Engineer: An arginine stands beside an aspartate on a helix of our target, a bacterial DNA-binding protein, putting opposite charges side by side. The binder is an antibody Fv with a heavy chain, HC, and a light chain, LC.

Target sequence: MADTAKISDLLEALDRLSPRIPVQIDLWSVREIAAYLKRSDAVVRDRIVAIPDFPPAIRLPTASGIGRGQPLWKARDVIAWAENYQERD

Starting binder: VH: QVQLQQPGAELVKPGASVKLSCKASGYNFNTYFMHWVKQRPGRGLEWIGRIFPRLGYTKYNEKFKSKATLTVDKPSSTAYMQLSSLTSEDSAVYYCARDDLFSEFIMDYWGQGTTVTVSS VL: QAVVTQESALTTSPGETVTLTCRSSTGAITTDNLVNWVQEKPDHLFTGLIGGISNRLPGVPARFSGSLIGNKAALTITGAQTEDEAIYFCALFRGELVVFGGGTKLTVL

This is the structural model for those sequences.
Amino acid sequence: MADTAKISDLLEALDRLSPRIPVQIDLWSVREIAAYLKRSDAVVRDRIVAIPDFPPAIRLPTASGIGRGQPLWKARDVIAWAENYQERD
Amino acid sequence: QVQLQQPGAELVKPGASVKLSCKASGYNFNTYFMHWVKQRPGRGLEWIGRIFPRLGYTKYNEKFKSKATLTVDKPSSTAYMQLSSLTSEDSAVYYCARDDLFSEFIMDYWGQGTTVTVSS
Amino acid sequence: QAVVTQESALTTSPGETVTLTCRSSTGAITTDNLVNWVQEKPDHLFTGLIGGISNRLPGVPARFSGSLIGNKAALTITGAQTEDEAIYFCALFRGELVVFGGGTKLTVL
């Protein structure tokens, strides 16, 4: 009983520390794309994002205003793209 | 049981064109790159280019941009390479090779090659 | 344009360890590169061995291993066998382009 109450309290604390962004509005870096596709960061960075129909990147301005930020992608676009590879029949 | 099936030989005349085929089976043809590679005796391997069958998008080695044209026929799962304005320099063995876009393996399965002989 | 260089020929004996190398003219090969090794046996039989730097294709014998040695990619055969007599090519993926090395003829006597 005490162990169950402690586990519940821990799970709630972890949930509060890990804010959830709805996937429909989330932006993913290479790391999140790699986790989703179950591939290495190197394969995503060097091969997958270069595939002709992969969604275009978003590069936000840097705080300095010089150069471009790291690439990000809309999570919903990556998911929709990946689902186009679902086998038929 | 991935297979890439190529004709064994093509005999062609200088100045003509030839269209080489590579018929794929045992996997989803549309979602893997198909590469084409040239081998001349004593010259090793030269990468010609690749095509993405689902979209028909190509990338070529600059050396081959005016020589080779890559196409696919999706219903028959067949990739094609047309070589134009043939000269003796084009006599070689030509391979197709599959590329799994989602892995670190650039060319995991190869056809057995088509030997093109350009003779007058 | 990039030139990828390999030893033209190497000779080894059954049971020995041999290392083939692959060097790029445009810079060091690092863990950020994709390097593949392929084996050519008689009658134009090509078989993929290594992807990335060190990942074996399924079904490839464990005696084949890939690594980095200094600025180069390396293929090591630990305990060479007579059936390993073949030509070995490395391929470097650069900017959507593939560049092959010249190939190493391995003789096993």

Analyst: That pair is the target's Asp46 and Arg47. Numbering is sequential along each chain, without an antibody numbering scheme. Every structure here, and every gain, loss or tie, is a computational estimate rather than a measurement. Each trial mutates the baseline, meaning the best design so far.

Engineer: Could HC Y57F cost the binder some of its grip?

Analyst: No, the predicted grip stays about the same, so Tyr57 remains. With its hydroxyl gone, this CDR-H2 ring rests against the target's Pro52. The starting design has no reliable pose, so there are no earlier contacts to compare.

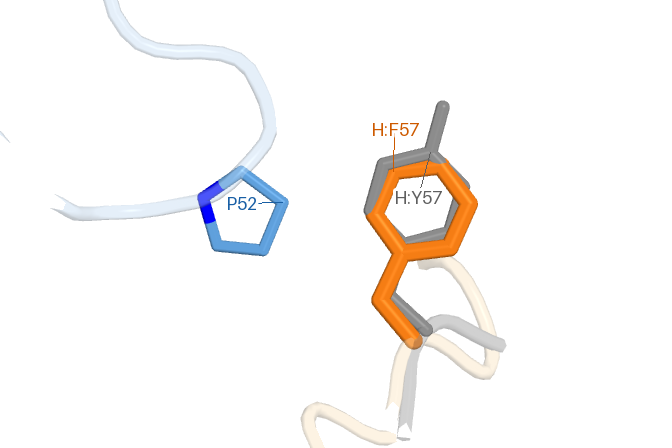
HC Y57F near the target's Pro52, with the old side chain gray, the new one orange and target residues blue. Dashes in these pictures mark polar contacts in a single prediction; a bond that most other predictions lack is treated as absent in the text.

Engineer: Suppose HC L55I is introduced. What happens to binding?

Analyst: It is predicted to improve, and Ile55 enters the baseline. The model now places the binder, with this CDR-H2 residue against the target's Asp53. Isoleucine branches closer to the backbone than leucine and may steady the loop, though without a dependable earlier pose that is a guess.

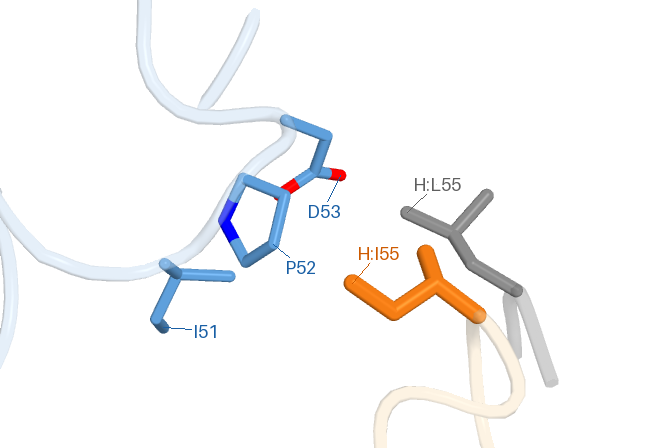
HC L55I with the target's Ile51, Pro52 and Asp53.

Engineer: Gain, loss or no change from HC R54L?

Analyst: A large predicted loss. In the baseline, Arg54 of CDR-H2 forms a salt bridge with the target's Asp53 and both hydrogen-bonds to and leans on its Tyr85. Leucine has neither the charge nor the hydrogen-bond donors, which may be why the variant cannot be reliably placed.

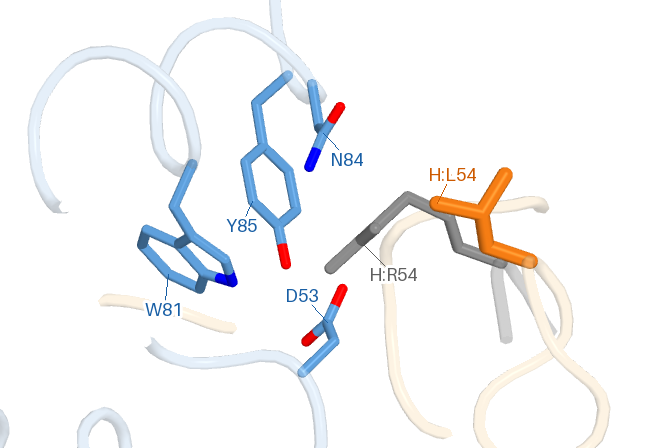
HC R54L laid onto the earlier design's pose, with the target's Asp53, Trp81, Asn84 and Tyr85.

Engineer: Describe how LC F93W binds compared with the baseline.

Analyst: More tightly, by prediction, so it is kept. Phe93 in CDR-L3 lies against the target's Arg47. Tryptophan preserves that contact and adds a hydrogen bond to the target's Asp46 backbone, a likely benefit of its ring NH. HC Arg50 also stops crowding Arg47 with a like charge, and HC Arg54 switches its hydrogen bond from the target's Tyr85 to the Asn84 backbone.

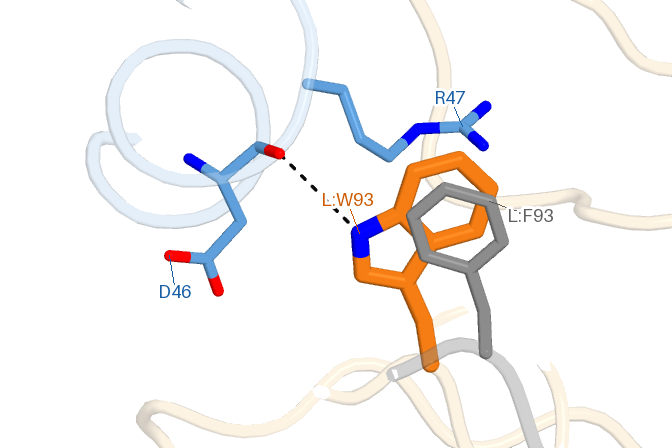
LC F93W with the target's Asp46 and Arg47.

Engineer: Does HC N28S bind more tightly or more loosely?

Analyst: Neither; it is predicted to bind about as well, and Asn28 stays. Both side chains only graze the target's Glu87, so this CDR-H1 position seems to have little to lose.

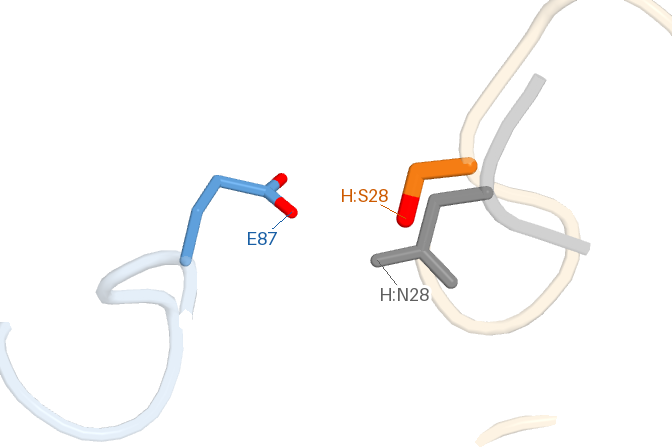
HC N28S near the target's Glu87.

Engineer: Could LC E96Q loosen the grip?

Analyst: No, the modelled grip tightens, and Gln96 is carried forward. Glu96 in CDR-L3 sits against the target's Ala50, whereas glutamine hydrogen-bonds to the target's Asp46 backbone. The amide can donate a hydrogen bond where a carboxylate cannot, and it removes negative charge near an aspartate. That apparently outweighs HC Leu101 losing contact with the target's Ile48.

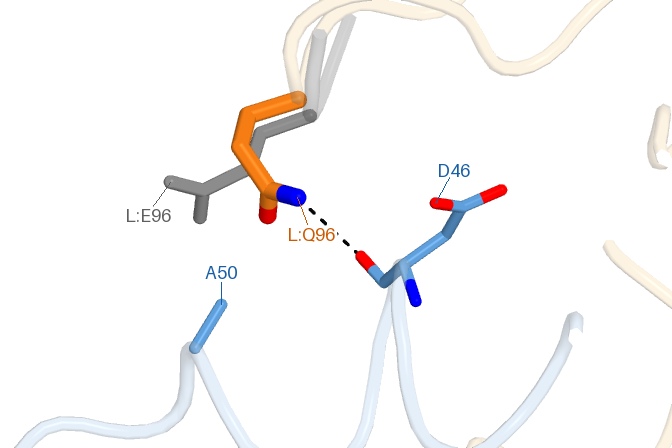
LC E96Q with the target's Asp46 and Ala50.

Engineer: Suppose we introduce LC W93Y. What then?

Analyst: Predicted binding weakens sharply. Tyrosine still lies against the target's Arg47, but the hydrogen bond to the Asp46 backbone disappears. LC Gln96 loses its own bond to that backbone and settles against the target's Ala50. A tyrosine hydroxyl can donate, but presumably from the wrong place.

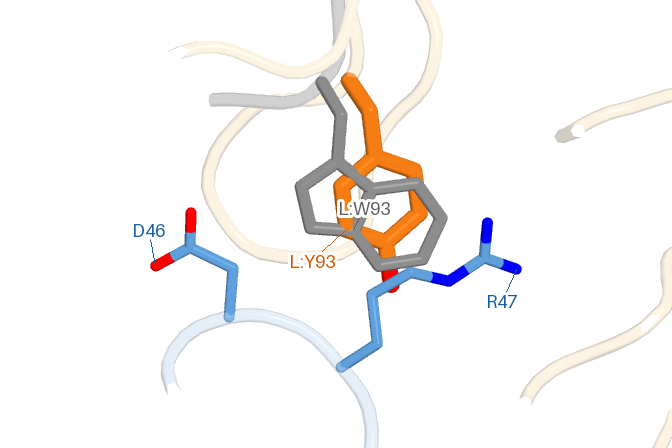
LC W93Y with the target's Asp46 and Arg47.

Engineer: Is HC F52S a gain, a loss or no change?

Analyst: A computed loss. Phe52 in CDR-H2 touches the target's Ile51 and Tyr85, while serine makes no lasting contact. HC Arg54 regains its hydrogen bond to Tyr85 and LC Gln96 meets the target's Ala50, but these seem a poor exchange for a ring covering nonpolar surface.

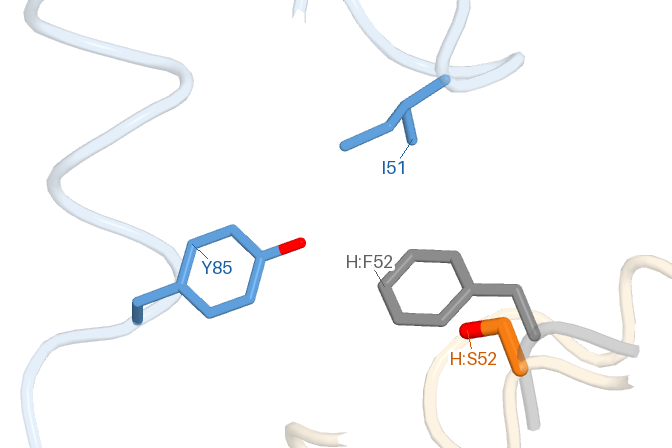
HC F52S with the target's Ile51 and Tyr85.

Engineer: How does LC W93F compare with the baseline?

Analyst: It is expected to bind more weakly. The restored phenylalanine touches the target's Asp46 and Arg47 but cannot make the backbone hydrogen bond. HC Arg50 again approaches Arg47, and HC Phe52 leaves the target's Ile51, among other shifts. This supports a role for tryptophan's NH, though the contacts do not clearly explain why tyrosine fares worse than phenylalanine.

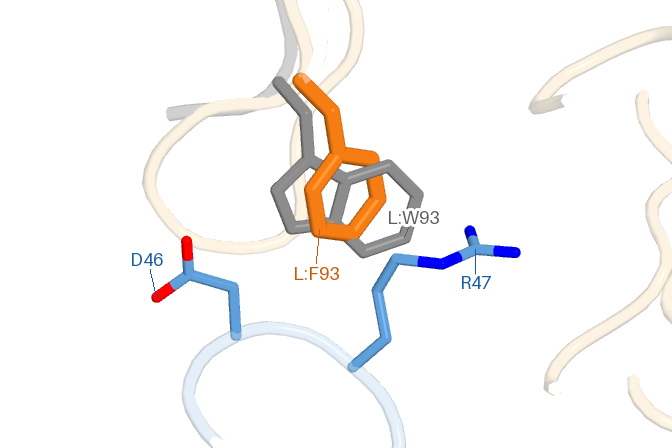
LC W93F with the target's Asp46 and Arg47.

Engineer: Is binding tighter or looser with HC D99S?

Analyst: Far looser, in the prediction. Asp99 in CDR-H3 forms a salt bridge with the target's Arg47. With a short, neutral serine there, no trustworthy pose emerges, suggesting that the charge pair helps anchor the complex.

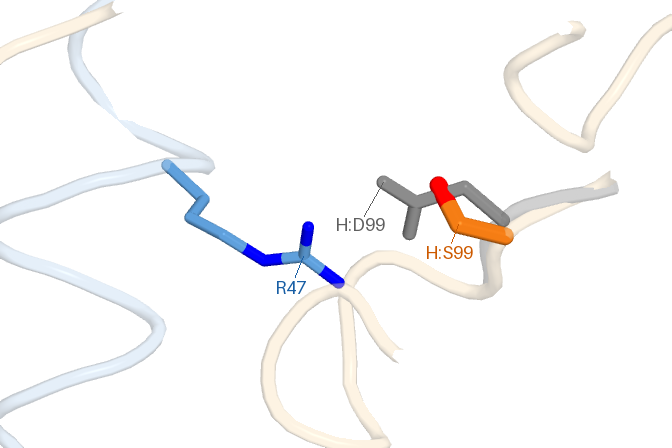
HC D99S laid onto the earlier design's pose, with the target's Arg47.

Engineer: Could HC N28H cost any grip?

Analyst: No, the computed grip is much as before, and the baseline stands. Where asparagine brushes the target's Glu87, histidine rests against it and makes a hydrogen bond. At the rim of an interface, such a bond may be worth little more than the bonds to water it replaces.

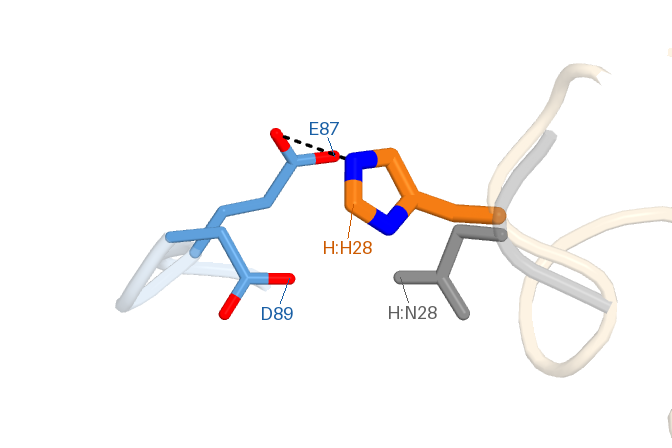
HC N28H with the target's Glu87 and Asp89.

Engineer: Suppose LC L34W goes in. What happens to binding?

Analyst: It is predicted to fall steeply. Leu34 in CDR-L1 sits against the target's Arg47, and tryptophan spreads across Ala42, Val43 and Asp46 too. LC Asp32 gains a salt bridge with the target's Arg45 but loses its backbone hydrogen bond there. Hydrogen bonds also vanish from LC Trp93 to the target's Asp46 and from HC Glu104 to its Ser40. The bulky ring probably pushes its neighbors out of position.

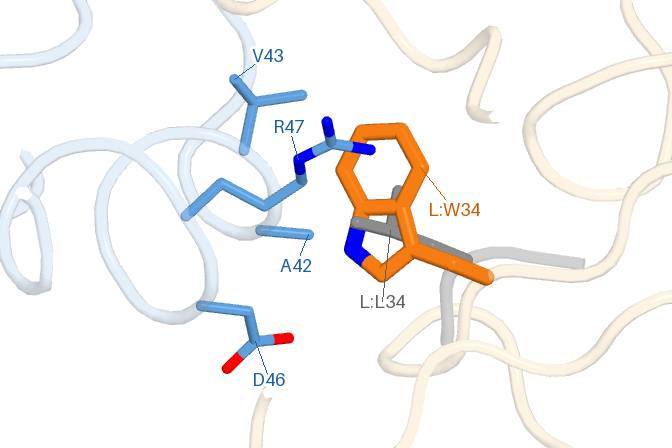
LC L34W with the target's Ala42, Val43, Asp46 and Arg47.

Engineer: Gain, loss or no change from HC L101D?

Analyst: A large modelled loss. Leu101 in CDR-H3 contacts the target's Ile51; aspartate keeps that contact and adds a salt bridge to Arg47. Despite some new contacts elsewhere, HC Phe52, Ile55 and Phe102 part from the target's Tyr85, Asp53 and Arg39, respectively, and HC Arg50 nears Arg47. Burying a charge beside isoleucine likely costs more than the bridge returns.

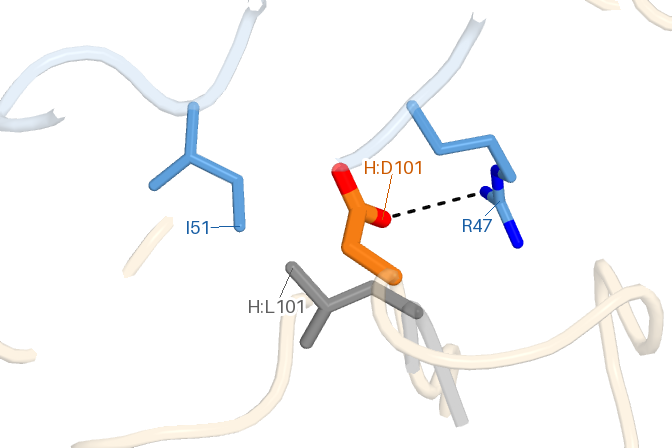
HC L101D with the target's Arg47 and Ile51.

Engineer: Describe LC W93K against the baseline.

Analyst: Its predicted binding is much weaker, with no credible pose. Lysine gives up the ring that covers the target's Arg47 and bonds to the Asp46 backbone. It would also bring a positive charge close to that arginine, which plausibly adds repulsion.

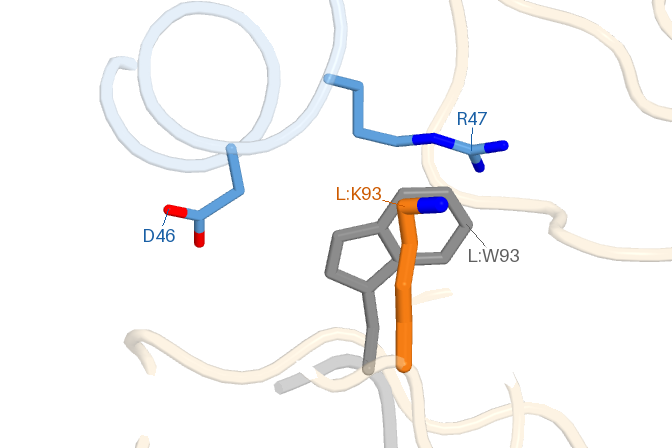
LC W93K with the target's Asp46 and Arg47.

Engineer: Does HC T31Y tighten or loosen binding?

Analyst: Neither, by prediction, so Thr31 stays. Threonine and tyrosine both lean on the target's Tyr85 from CDR-H1. The larger ring finds no new partner, which fits the lack of benefit.

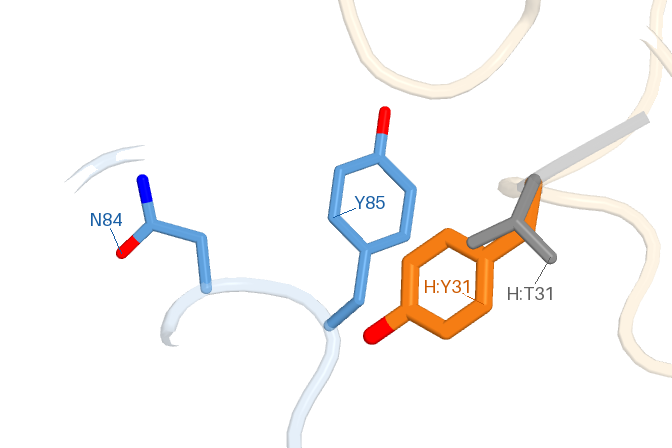
HC T31Y with the target's Asn84 and Tyr85.

Engineer: Could HC D99E weaken the grip?

Analyst: Yes, the predicted grip loosens greatly, and the model can no longer place the binder with confidence. Glutamate keeps the charge that Asp99 offers the target's Arg47 but is one carbon longer. Taken with the serine result, this suggests the salt bridge needs both the charge and aspartate's reach.

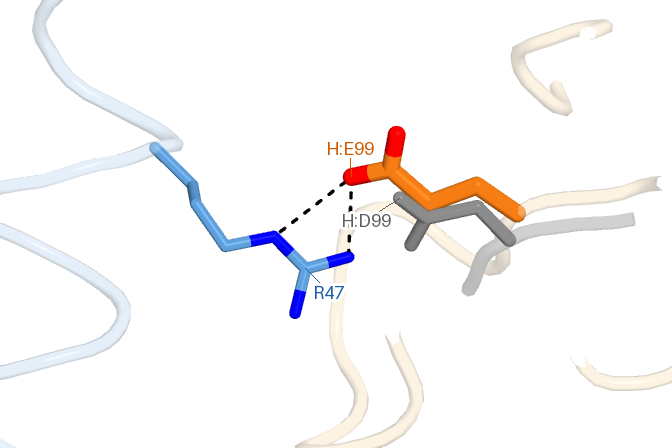
HC D99E with the target's Arg47.

Engineer: Suppose we introduce HC D100E. What happens?

Analyst: Predicted binding improves, and Glu100 joins the baseline. Either residue at this CDR-H3 position hydrogen-bonds to the target's Arg47 through its own backbone. The new contacts lie elsewhere: HC Phe33 meets the target's Arg47 and Ile51, and HC Tyr57 reaches Ile51. The effect therefore looks indirect, perhaps a change in how the loop sits.

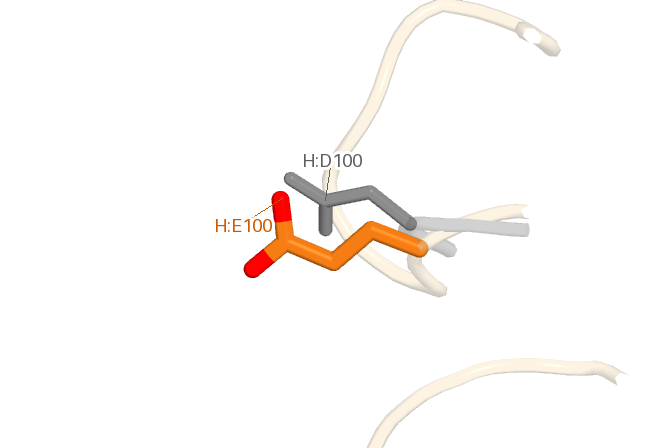
HC D100E, with no target residue close enough to be drawn.

Engineer: Gain, loss or no change from HC F105W?

Analyst: A predicted loss. Phe105 in CDR-H3 only skims the target's Arg47, while tryptophan presses against it. HC Phe33 loses its contact with that arginine, HC Ser103 loses its backbone hydrogen bond to it, and HC Phe102 leaves the target's Arg39. The larger ring seems to displace more useful partners.

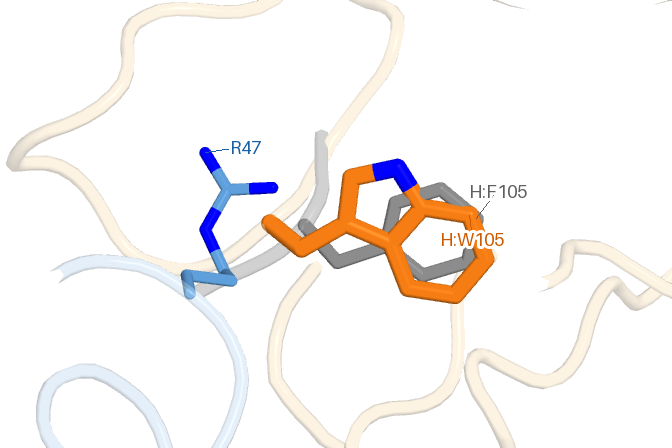
HC F105W with the target's Arg47.

Engineer: Which design comes out best overall?

Analyst: The one carrying HC L55I/D100E and LC F93W/E96Q. It is predicted to bind far better than the start, although its modelled interface is only moderately confident.

Final binder: VH: QVQLQQPGAELVKPGASVKLSCKASGYNFNTYFMHWVKQRPGRGLEWIGRIFPRIGYTKYNEKFKSKATLTVDKPSSTAYMQLSSLTSEDSAVYYCARDELFSEFIMDYWGQGTTVTVSS VL: QAVVTQESALTTSPGETVTLTCRSSTGAITTDNLVNWVQEKPDHLFTGLIGGISNRLPGVPARFSGSLIGNKAALTITGAQTEDEAIYFCALWRGQLVVFGGGTKLTVL

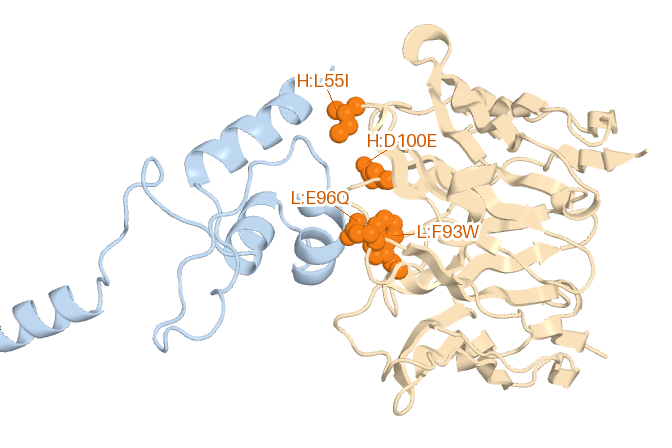
The whole final complex, with the target pale blue, the binder pale orange and the side chains that differ from the start as orange spheres.

Engineer: What does this target want from a binder?

Analyst: The predictions favor a close fit around the target's Arg47. HC Asp99 supplies the salt bridge, HC Glu100, Leu101 and Ser103 add backbone hydrogen bonds, and HC Phe33, LC Leu34 and LC Trp93 lie against it. Next door, the target's Asp46 backbone favors well-placed neutral donors, namely LC Trp93 and Gln96.

The target's Ile48, Ile51, Pro52, Trp81 and Tyr85 suit nonpolar and aromatic partners, provided by HC Phe52, Ile55, Tyr57, Leu101 and Phe102. Arginine is favored over leucine at HC 54, although the final model shows it only resting on Tyr85. HC 28, 31 and 57 tolerate the mutations tried without gaining from them.

The predictions argue against changing the length or charge of HC Asp99, shrinking HC Phe52, putting aspartate at HC 101 or replacing LC Trp93. They also disfavor tryptophan at LC 34 and HC 105, where extra contact with the target comes at the expense of existing hydrogen bonds.